Scientist: A lone tyrosine is the only aromatic residue in this site, on a helix-turn-helix domain-containing protein from Clostridia.

The target sequence is: MEIYERIKRLRKNTLHLSQTEFGQRLGVSRSVIANIELNVLARPDQKEPLYKLICKEFHVNYDWLISGKGQPFSEDLEEDEYVRATAEIDIKDPKARRAIIDYWHLTNEDKELFWKFMDRFAKKEQED

The starting minibinder, 64 residues long, is: SEAARRRRLRRQLREARAGGDVALLIELMGGDDDDYENEESVYSAADDVLRDLDILADEEEAAA

A model of the two together, with the target as the first chain:
């Protein structure tokens, strides 16, 4: 499997992003994404910086992207799930996205109150 | 070869573009329906791919 085939599978099948959405995360146009995935980008010196950016933005192992060896993501499965979940939330769940922003804006004191309150709900669910 | 694949792709895209075959253009470009708002955006995208293919063809000719 070639590099450009791995990029398409990463975008479409793993991250569930359109070419437009993938490009938005990387700061490039949909056309650049399409040309990379077709292996037709006219400026070949621009490919490697874009591959590195994909790996940085989506926490993908560079050696896997380039050679296909190893795993696409680190063995830290929680971080991998966080990257995939936040990408989906960003696009498909504006209510969850808003809730994350609201939590981030809480003072440390209010965050502590929030978690104390949530712990009470978690214990209550376990007792039913 | 990659040069042969690119020449076939360029030919296929030009033929589909000239014929107004929107569904084939989308298939050839590897996208899906939600990447495009209308037929005009599909045509614009195909023209972008063809521009890069033309540049690559010119560079190959110049290097020869």
């Amino acid at each position: 499997m070639e590099i450009y085939e791995r990029i398409k599978r990463l975008r479409k099948n793993t991250l569930h992003l359109s070419q437009t959405e993938f490009g938005q995360r990387l700061g490039v146009s949909r056309s650049v994404i399409a040309n990379i995935e077709l292996n037709v980008l006219a400026r070949p010196d621009q490919k490697e910086p874009l591959y590195k950016l994909i790996c940085k933005e989506f926490h993908v192992n560079y050696d896997w992207l380039i050679s296909g060896k190893g795993q696409p993501f680190s063995e830290d499965l929680e971080e991998d799930e966080y990257v995939r979940a936040t990408a989906e939330i960003d696009i498909k769940d504006p209510k969850a996205r808003r809730a994350i922003i609201d939590y981030w804006h809480l003072t440390n004191e209010d965050k502590e109150l929030f978690w104390k309150f949530m712990d009470r709900f978690a214990k209550k669910e376990q007792e039913d | 070869s990659e040069a042969a694949r690119r020449r076939r792709l360029r030919r296929q895209l030009r033929e589909a573009r000239a014929g107004g075959d929107v569904a084939l253009l989308i298939e050839l470009m590897g996208g899906d329906d939600d990447d495009y708002e209308n037929e005009e955006s599909v045509y614009s995208a195909a023209d972008d791919v063809l521009r890069d293919l033309d540049i690559l063809a010119d560079e190959e000719e110049a290097a020869a």

Colleague: Every structure we discuss, and every gain, loss or tie, is a computational estimate rather than a measurement. Each step alters the reference, meaning the best design so far.

Scientist: First come aspartate 34 to threonine and aspartate 35 to serine, in a binder loop. Asp34 grazes target Ser18. Asp35 hydrogen-bonds to target Ser18, Thr20 and the Gln19 backbone, and rests against Arg30. What happens?

Colleague: The pair ranks worse, with no reliable binding pose. Losing Asp35's hydrogen bonds may matter, but the substitutions can't be separated here.

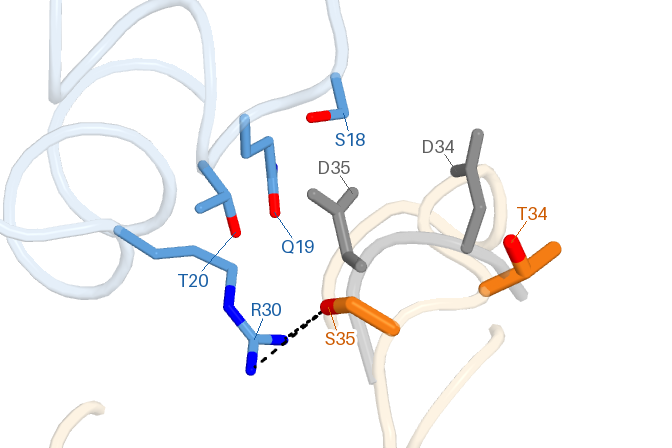
Aspartate 35 to serine and aspartate 34 to threonine near target Ser18, Thr20 and Arg30, with old side chains gray, new ones orange and target residues blue. These views use one predicted model apiece and draw its polar contacts as dashes; only those that persist from model to model count as bonds in the text.

Scientist: What about glutamate 2 to arginine in the first helix, with leucine 53 to phenylalanine in the third? Glu2 hydrogen-bonds to target Asn39, and Leu53 lies against target Val40.

Colleague: That is expected to hurt, and the binder's placement becomes uncertain. Either the reversed charge or the bulkier ring could be responsible.

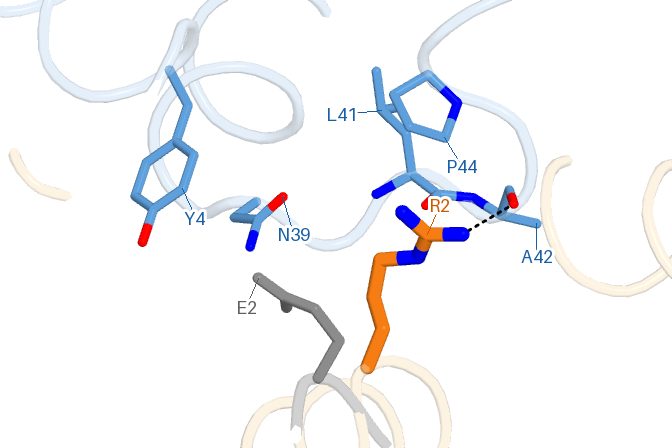
Glutamate 2 to arginine, with target Tyr4 and Asn39.

Scientist: Take aspartate 52 to glutamine, in the third helix. Asp52 hydrogen-bonds to target Asn35 and touches Ala42.

Colleague: It comes out far ahead in the prediction and becomes the reference. Gln52 settles against target Val40, while binder Glu2 and Arg5 now lean on target Tyr4. Binder Asp48 leaves target Ser31, and binder Ile55 leaves Ala42. A neutral amide probably suits this hydrophobic loop better than a carboxylate, which is costly to shield from water.

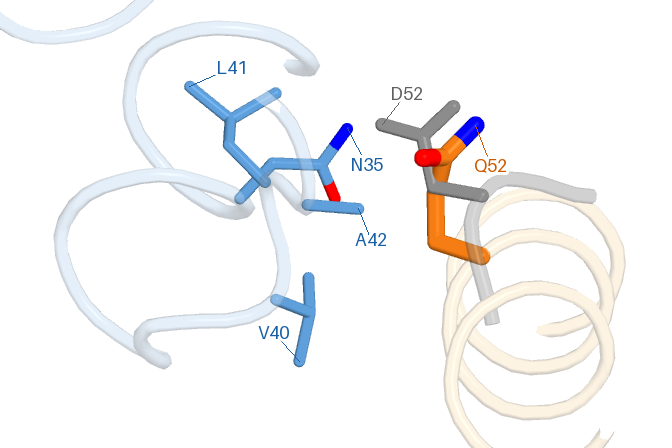
Aspartate 52 to glutamine, with target Asn35, Val40 and Ala42.

Scientist: And glycine 30 to lysine? The backbone of this loop glycine hydrogen-bonds to target Arg11.

Colleague: That ranks far worse. Lys30 bonds through its backbone to target Lys8 instead and touches Leu38. Despite other gains, including a salt bridge from binder Asp32 to target Lys12, the first helix loses its packing on target Tyr4 and Leu38. Glycine may allow a backbone shape that lysine disfavors.

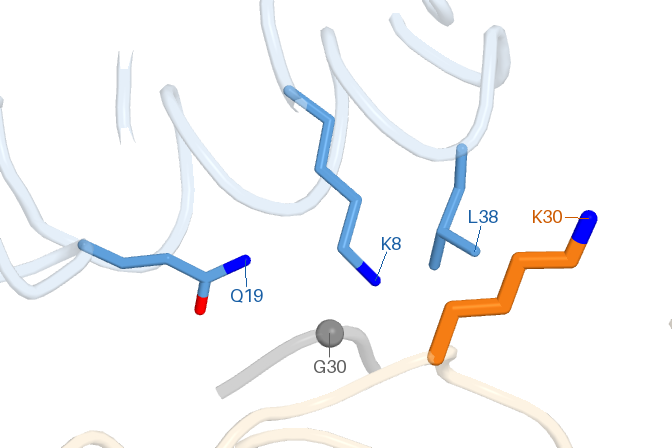
Glycine 30 to lysine, with target Lys8, Gln19 and Leu38.

Scientist: Next are methionine 29 to leucine, tyrosine 36 to phenylalanine, leucine 53 to isoleucine and aspartate 58 to glutamate. Met29, in the second helix, makes a backbone hydrogen bond to target Gln19. Tyr36 both bonds to and lies against target Arg30, Leu53 meets Val40, and Asp58 has no lasting contact.

Colleague: The set is expected to help, and all four carry forward. Leu29 keeps the backbone bond, Ile53 stays on target Val40, and Glu58 remains free. Phe36 still lies against target Arg30, so the hydroxyl appears dispensable. Binder Arg5 gains a bond to the target's Asn39 backbone. No single substitution can take the credit.

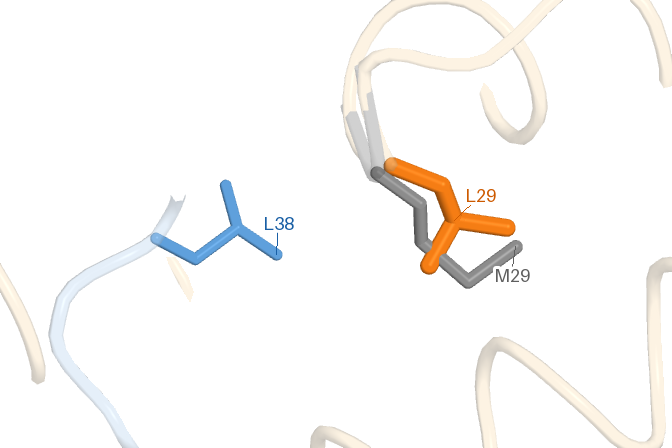
Methionine 29 to leucine, with target Leu38.

Scientist: How does glutamine 52 to asparagine fare? Gln52 rests on target Val40.

Colleague: It ranks about the same, so the reference keeps glutamine. Asn52 still reaches Val40 and adds a hydrogen bond to target Asn35. Since asparagine is about aspartate's size, the earlier gain probably owes more to removing charge than to adding length.

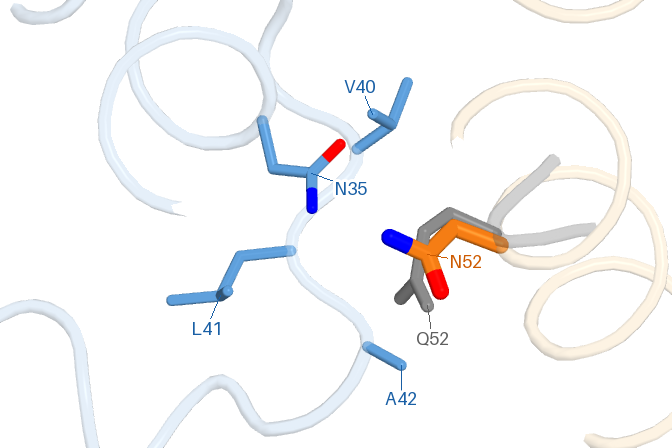
Glutamine 52 to asparagine, with target Asn35 and Val40.

Scientist: Consider glycine 31 to alanine. This loop residue only brushes target Gln19.

Colleague: Alanine comes out ahead in the prediction and is kept. It makes only glancing contact with target Lys12 and Gln19, which explains little. Perhaps it steadies the loop by narrowing the backbone's options.

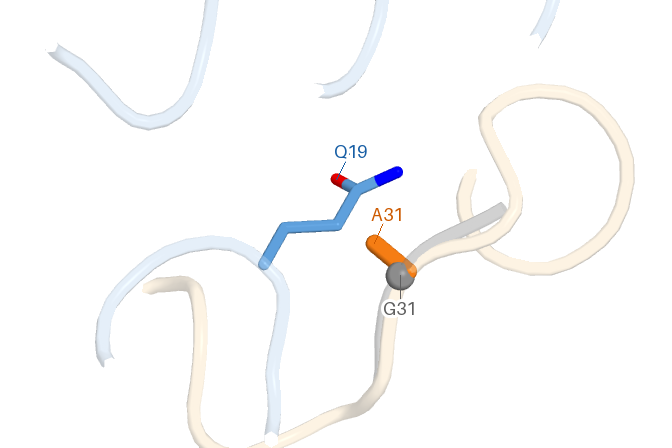
Glycine 31 to alanine, with target Gln19.

Scientist: Now aspartate 34 to serine, with leucine 56 to valine. Asp34 skims target Ser18, and Leu56, in the third helix, covers target Val40 and Ala42.

Colleague: Together they rank better, giving a new reference. Ser34 and Val56 keep the same partners, so the contacts don't explain the gain. A smaller hydrophobic side chain seems sufficient at 56.

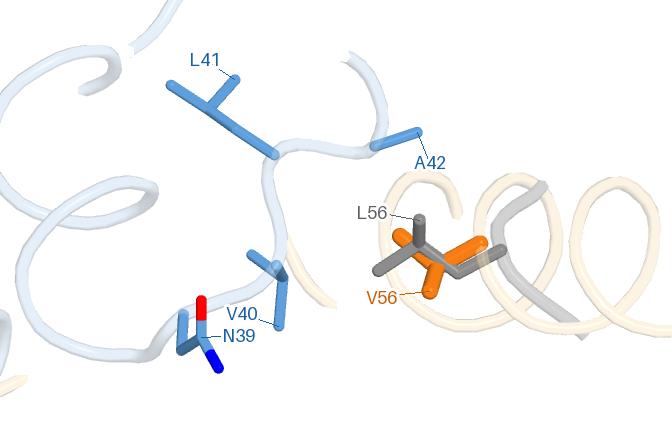
Leucine 56 to valine, with target Val40, Leu41 and Ala42.

Scientist: What of glutamate 2 to lysine and glutamate 59 to aspartate? Glu2 now hydrogen-bonds to target Tyr4 and Asn39 and lies against the tyrosine. Glu59, in the third helix, hardly reaches target Ala42 and Arg43.

Colleague: The prediction puts this behind the reference. Lys2 loses Tyr4 and merely brushes Asn39, Asp59 grazes Ala42, and binder Val56 picks up target Leu41. Lysine cannot accept hydrogen bonds as glutamate does, a plausible cause, though neither positive residue at 2 is tested alone.

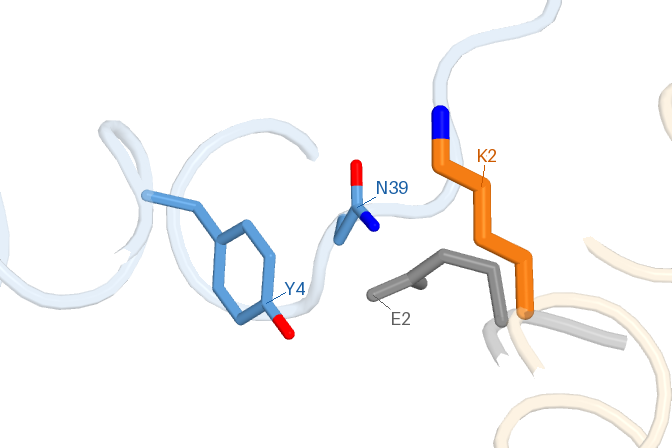
Glutamate 2 to lysine, with target Tyr4 and Asn39.

Scientist: Then alanine 31 to glutamate, with isoleucine 53 to leucine? Ala31 lightly touches target Lys12 and Gln19, and Ile53 sits on target Val40.

Colleague: These are expected to hurt considerably. Glu31 finds no stable partner, even with Lys12 nearby, while Leu53 stays on Val40. Binder Arg6 gains a bond to the target's Asn39 backbone, but binder Gly30 loses its bond to target Arg11. A disturbed loop is one possible reason, although the leucine may contribute.

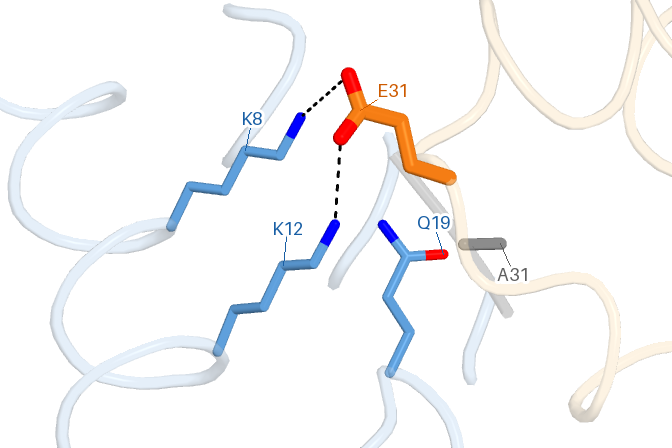
Alanine 31 to glutamate, with target Lys8, Lys12 and Gln19.

Scientist: This step combines arginine 6 to tyrosine, leucine 29 to tyrosine, aspartate 35 to methionine and glutamine 52 to asparagine. Arg6 and Gln52 contact target Val40, and Leu29's backbone bonds to target Gln19. Asp35 bonds to target Ser18 and Thr20, beside Arg30.

Colleague: It ranks far worse, and no dependable pose emerges. Asn52 makes little difference alone, so suspicion falls on the others. Methionine can't reproduce aspartate's hydrogen bonds, and the tyrosines may fit poorly.

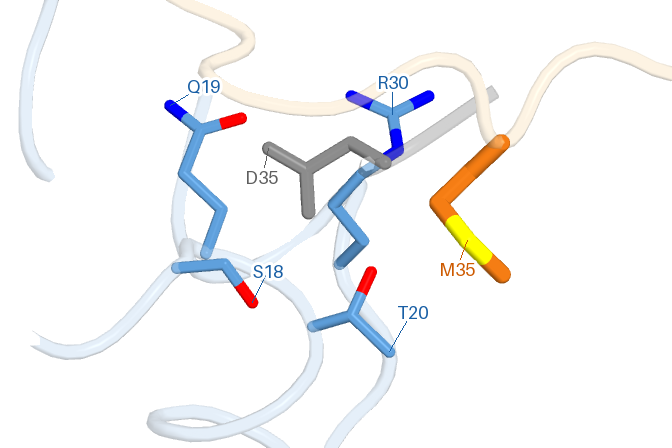
Aspartate 35 to methionine, with target Ser18, Thr20 and Arg30.

Scientist: What does aspartate 35 to serine do by itself? Asp35's bonds involve target Ser18 and both the side chain and backbone of Thr20.

Colleague: The design falls far behind in the prediction. Ser35 only skims target Thr20 and Arg30, and the hydrogen bonds disappear. Binder Glu2 also ends up near the target's own Glu2, a like charge. Serine probably lacks the reach and charge to hold this spot.

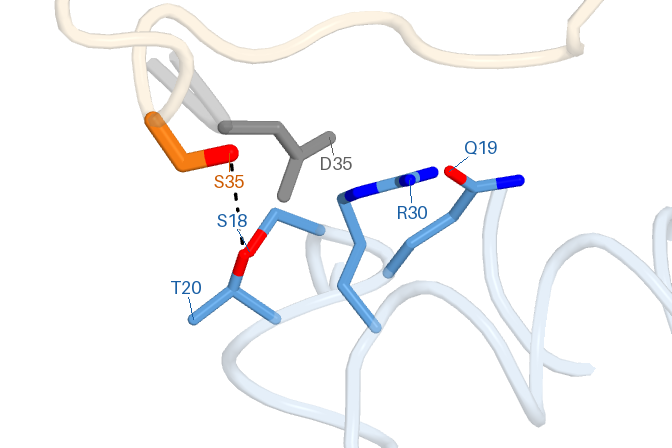
Aspartate 35 to serine, with target Ser18, Thr20 and Arg30.

Scientist: And aspartate 35 to asparagine, starting from those same contacts with target Ser18, Thr20 and Arg30?

Colleague: That also ranks far worse. Asn35 of the binder holds no steady contact, and new ones from binder Gly30 to target Gln19 and binder Asp33 to target Ser18 don't compensate. With size nearly unchanged, the carboxylate looks decisive. Both its oxygens accept hydrogen bonds, and its charge suits the start of a helix with an arginine nearby.

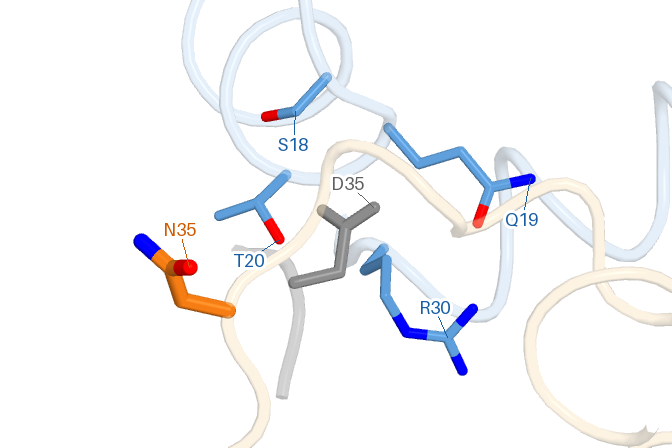
Aspartate 35 to asparagine, with target Ser18, Thr20 and Arg30.

Scientist: How about alanine 31 to lysine with glutamine 52 to valine? Ala31 sits at the edge of target Lys12 and Gln19, and Gln52 meets target Val40.

Colleague: The pair is expected to hurt badly, and the pose is unresolved. Lysine might be repelled by target Lys12, or branched valine might fit this helix position poorly. We can't tell which.

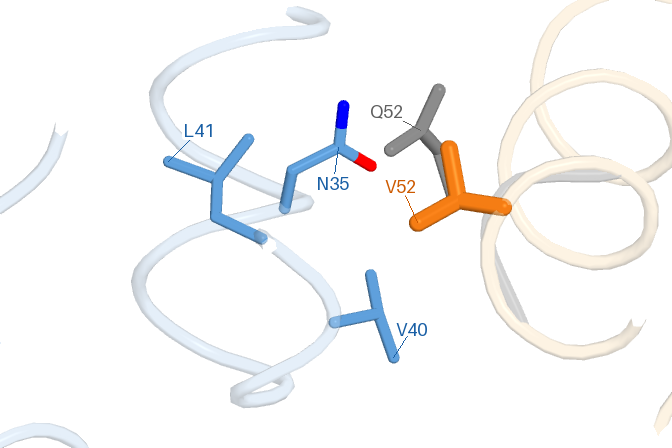
Glutamine 52 to valine laid onto the earlier design's pose, with target Asn35, Val40 and Leu41.

Scientist: Take serine 34 to aspartate, alanine 45 to valine, glutamine 52 to aspartate and isoleucine 53 to glutamate. Ser34 grazes target Ser18, Ala45 in the third helix grazes target Arg30, and Gln52 and Ile53 rest on target Val40.

Colleague: This comes out far behind, with no trustworthy predicted pose. Carboxylates against the hydrophobic Val40 are a likely burden, consistent with the earlier result at 52, though all four substitutions remain suspects.

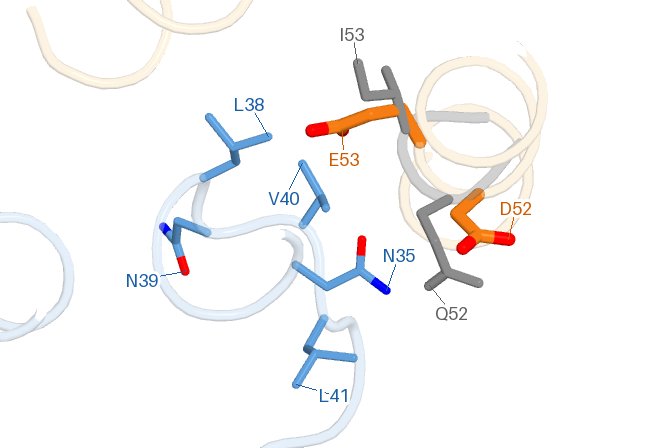
Glutamine 52 to aspartate and isoleucine 53 to glutamate laid onto the earlier design's pose, with target Leu38, Asn39 and Val40.

Scientist: What about leucine 9 to alanine, aspartate 35 to proline, phenylalanine 36 to leucine and glutamate 59 to leucine? Leu9, in the first helix, contacts target Leu38. Asp35 bonds to target Ser18 and Thr20, Phe36 lies on Arg30, and Glu59 brushes Ala42 and Arg43.

Colleague: The combination ranks far worse and can't be placed with confidence. Losing Asp35 could be enough, judging by its single substitutions, and alanine would offer target Leu38 less surface.

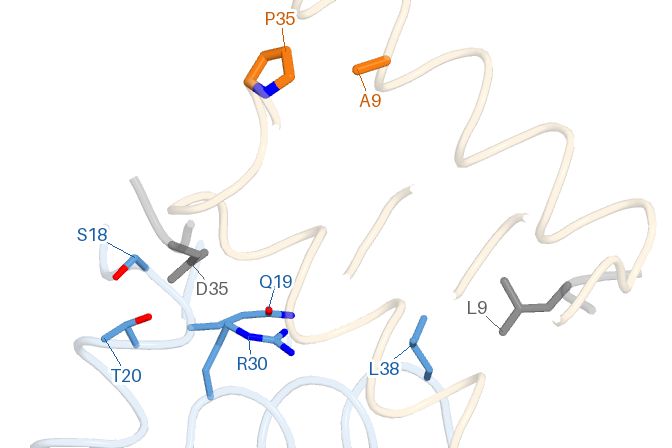
Aspartate 35 to proline and leucine 9 to alanine laid onto the earlier design's pose, with target Ser18, Thr20, Arg30 and Leu38.

Scientist: Which design is best overall?

Colleague: The reference that gains Ser34 and Val56, and also carries Leu29, Ala31, Phe36, Gln52, Ile53 and Glu58. It ranks far better than the start, with a confidently predicted interface.

Its sequence is: SEAARRRRLRRQLREARAGGDVALLIELLGADDSDFENEESVYSAADDVLRQIDIVAEEEEAAA

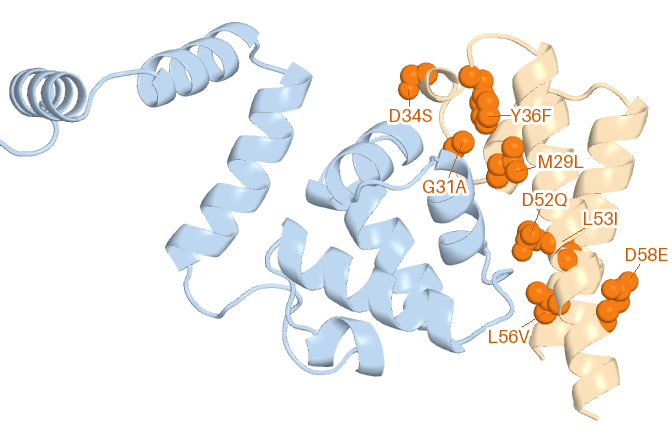
The final complex, with the target pale blue, the binder pale orange and side chains that differ from the start as orange spheres.

Scientist: So what does this target want from a binder?

Colleague: The predictions favor aspartate at binder position 35, bonding to target Ser18 and Thr20, and a neutral amide at 52 beside target Val40. They also favor glycine at 30, whose backbone meets target Arg11, followed by alanine. Those preferences rest on single substitutions.

With less direct support, they favor aliphatic side chains at binder 9 and 49 for target Leu38, and at 53 and 56 for Val40. In the best model, binder Phe36 lies against target Arg30, binder Asp32 pairs with target Lys12, and binder Glu2 and Arg5 hold target Tyr4 and Asn39.

Avoid replacing Asp35, even with asparagine, or putting lysine at 30 or negative charge beside Val40. Positive charge at 2 and long charged side chains at 31 also look unfavorable, though they appear only alongside other substitutions.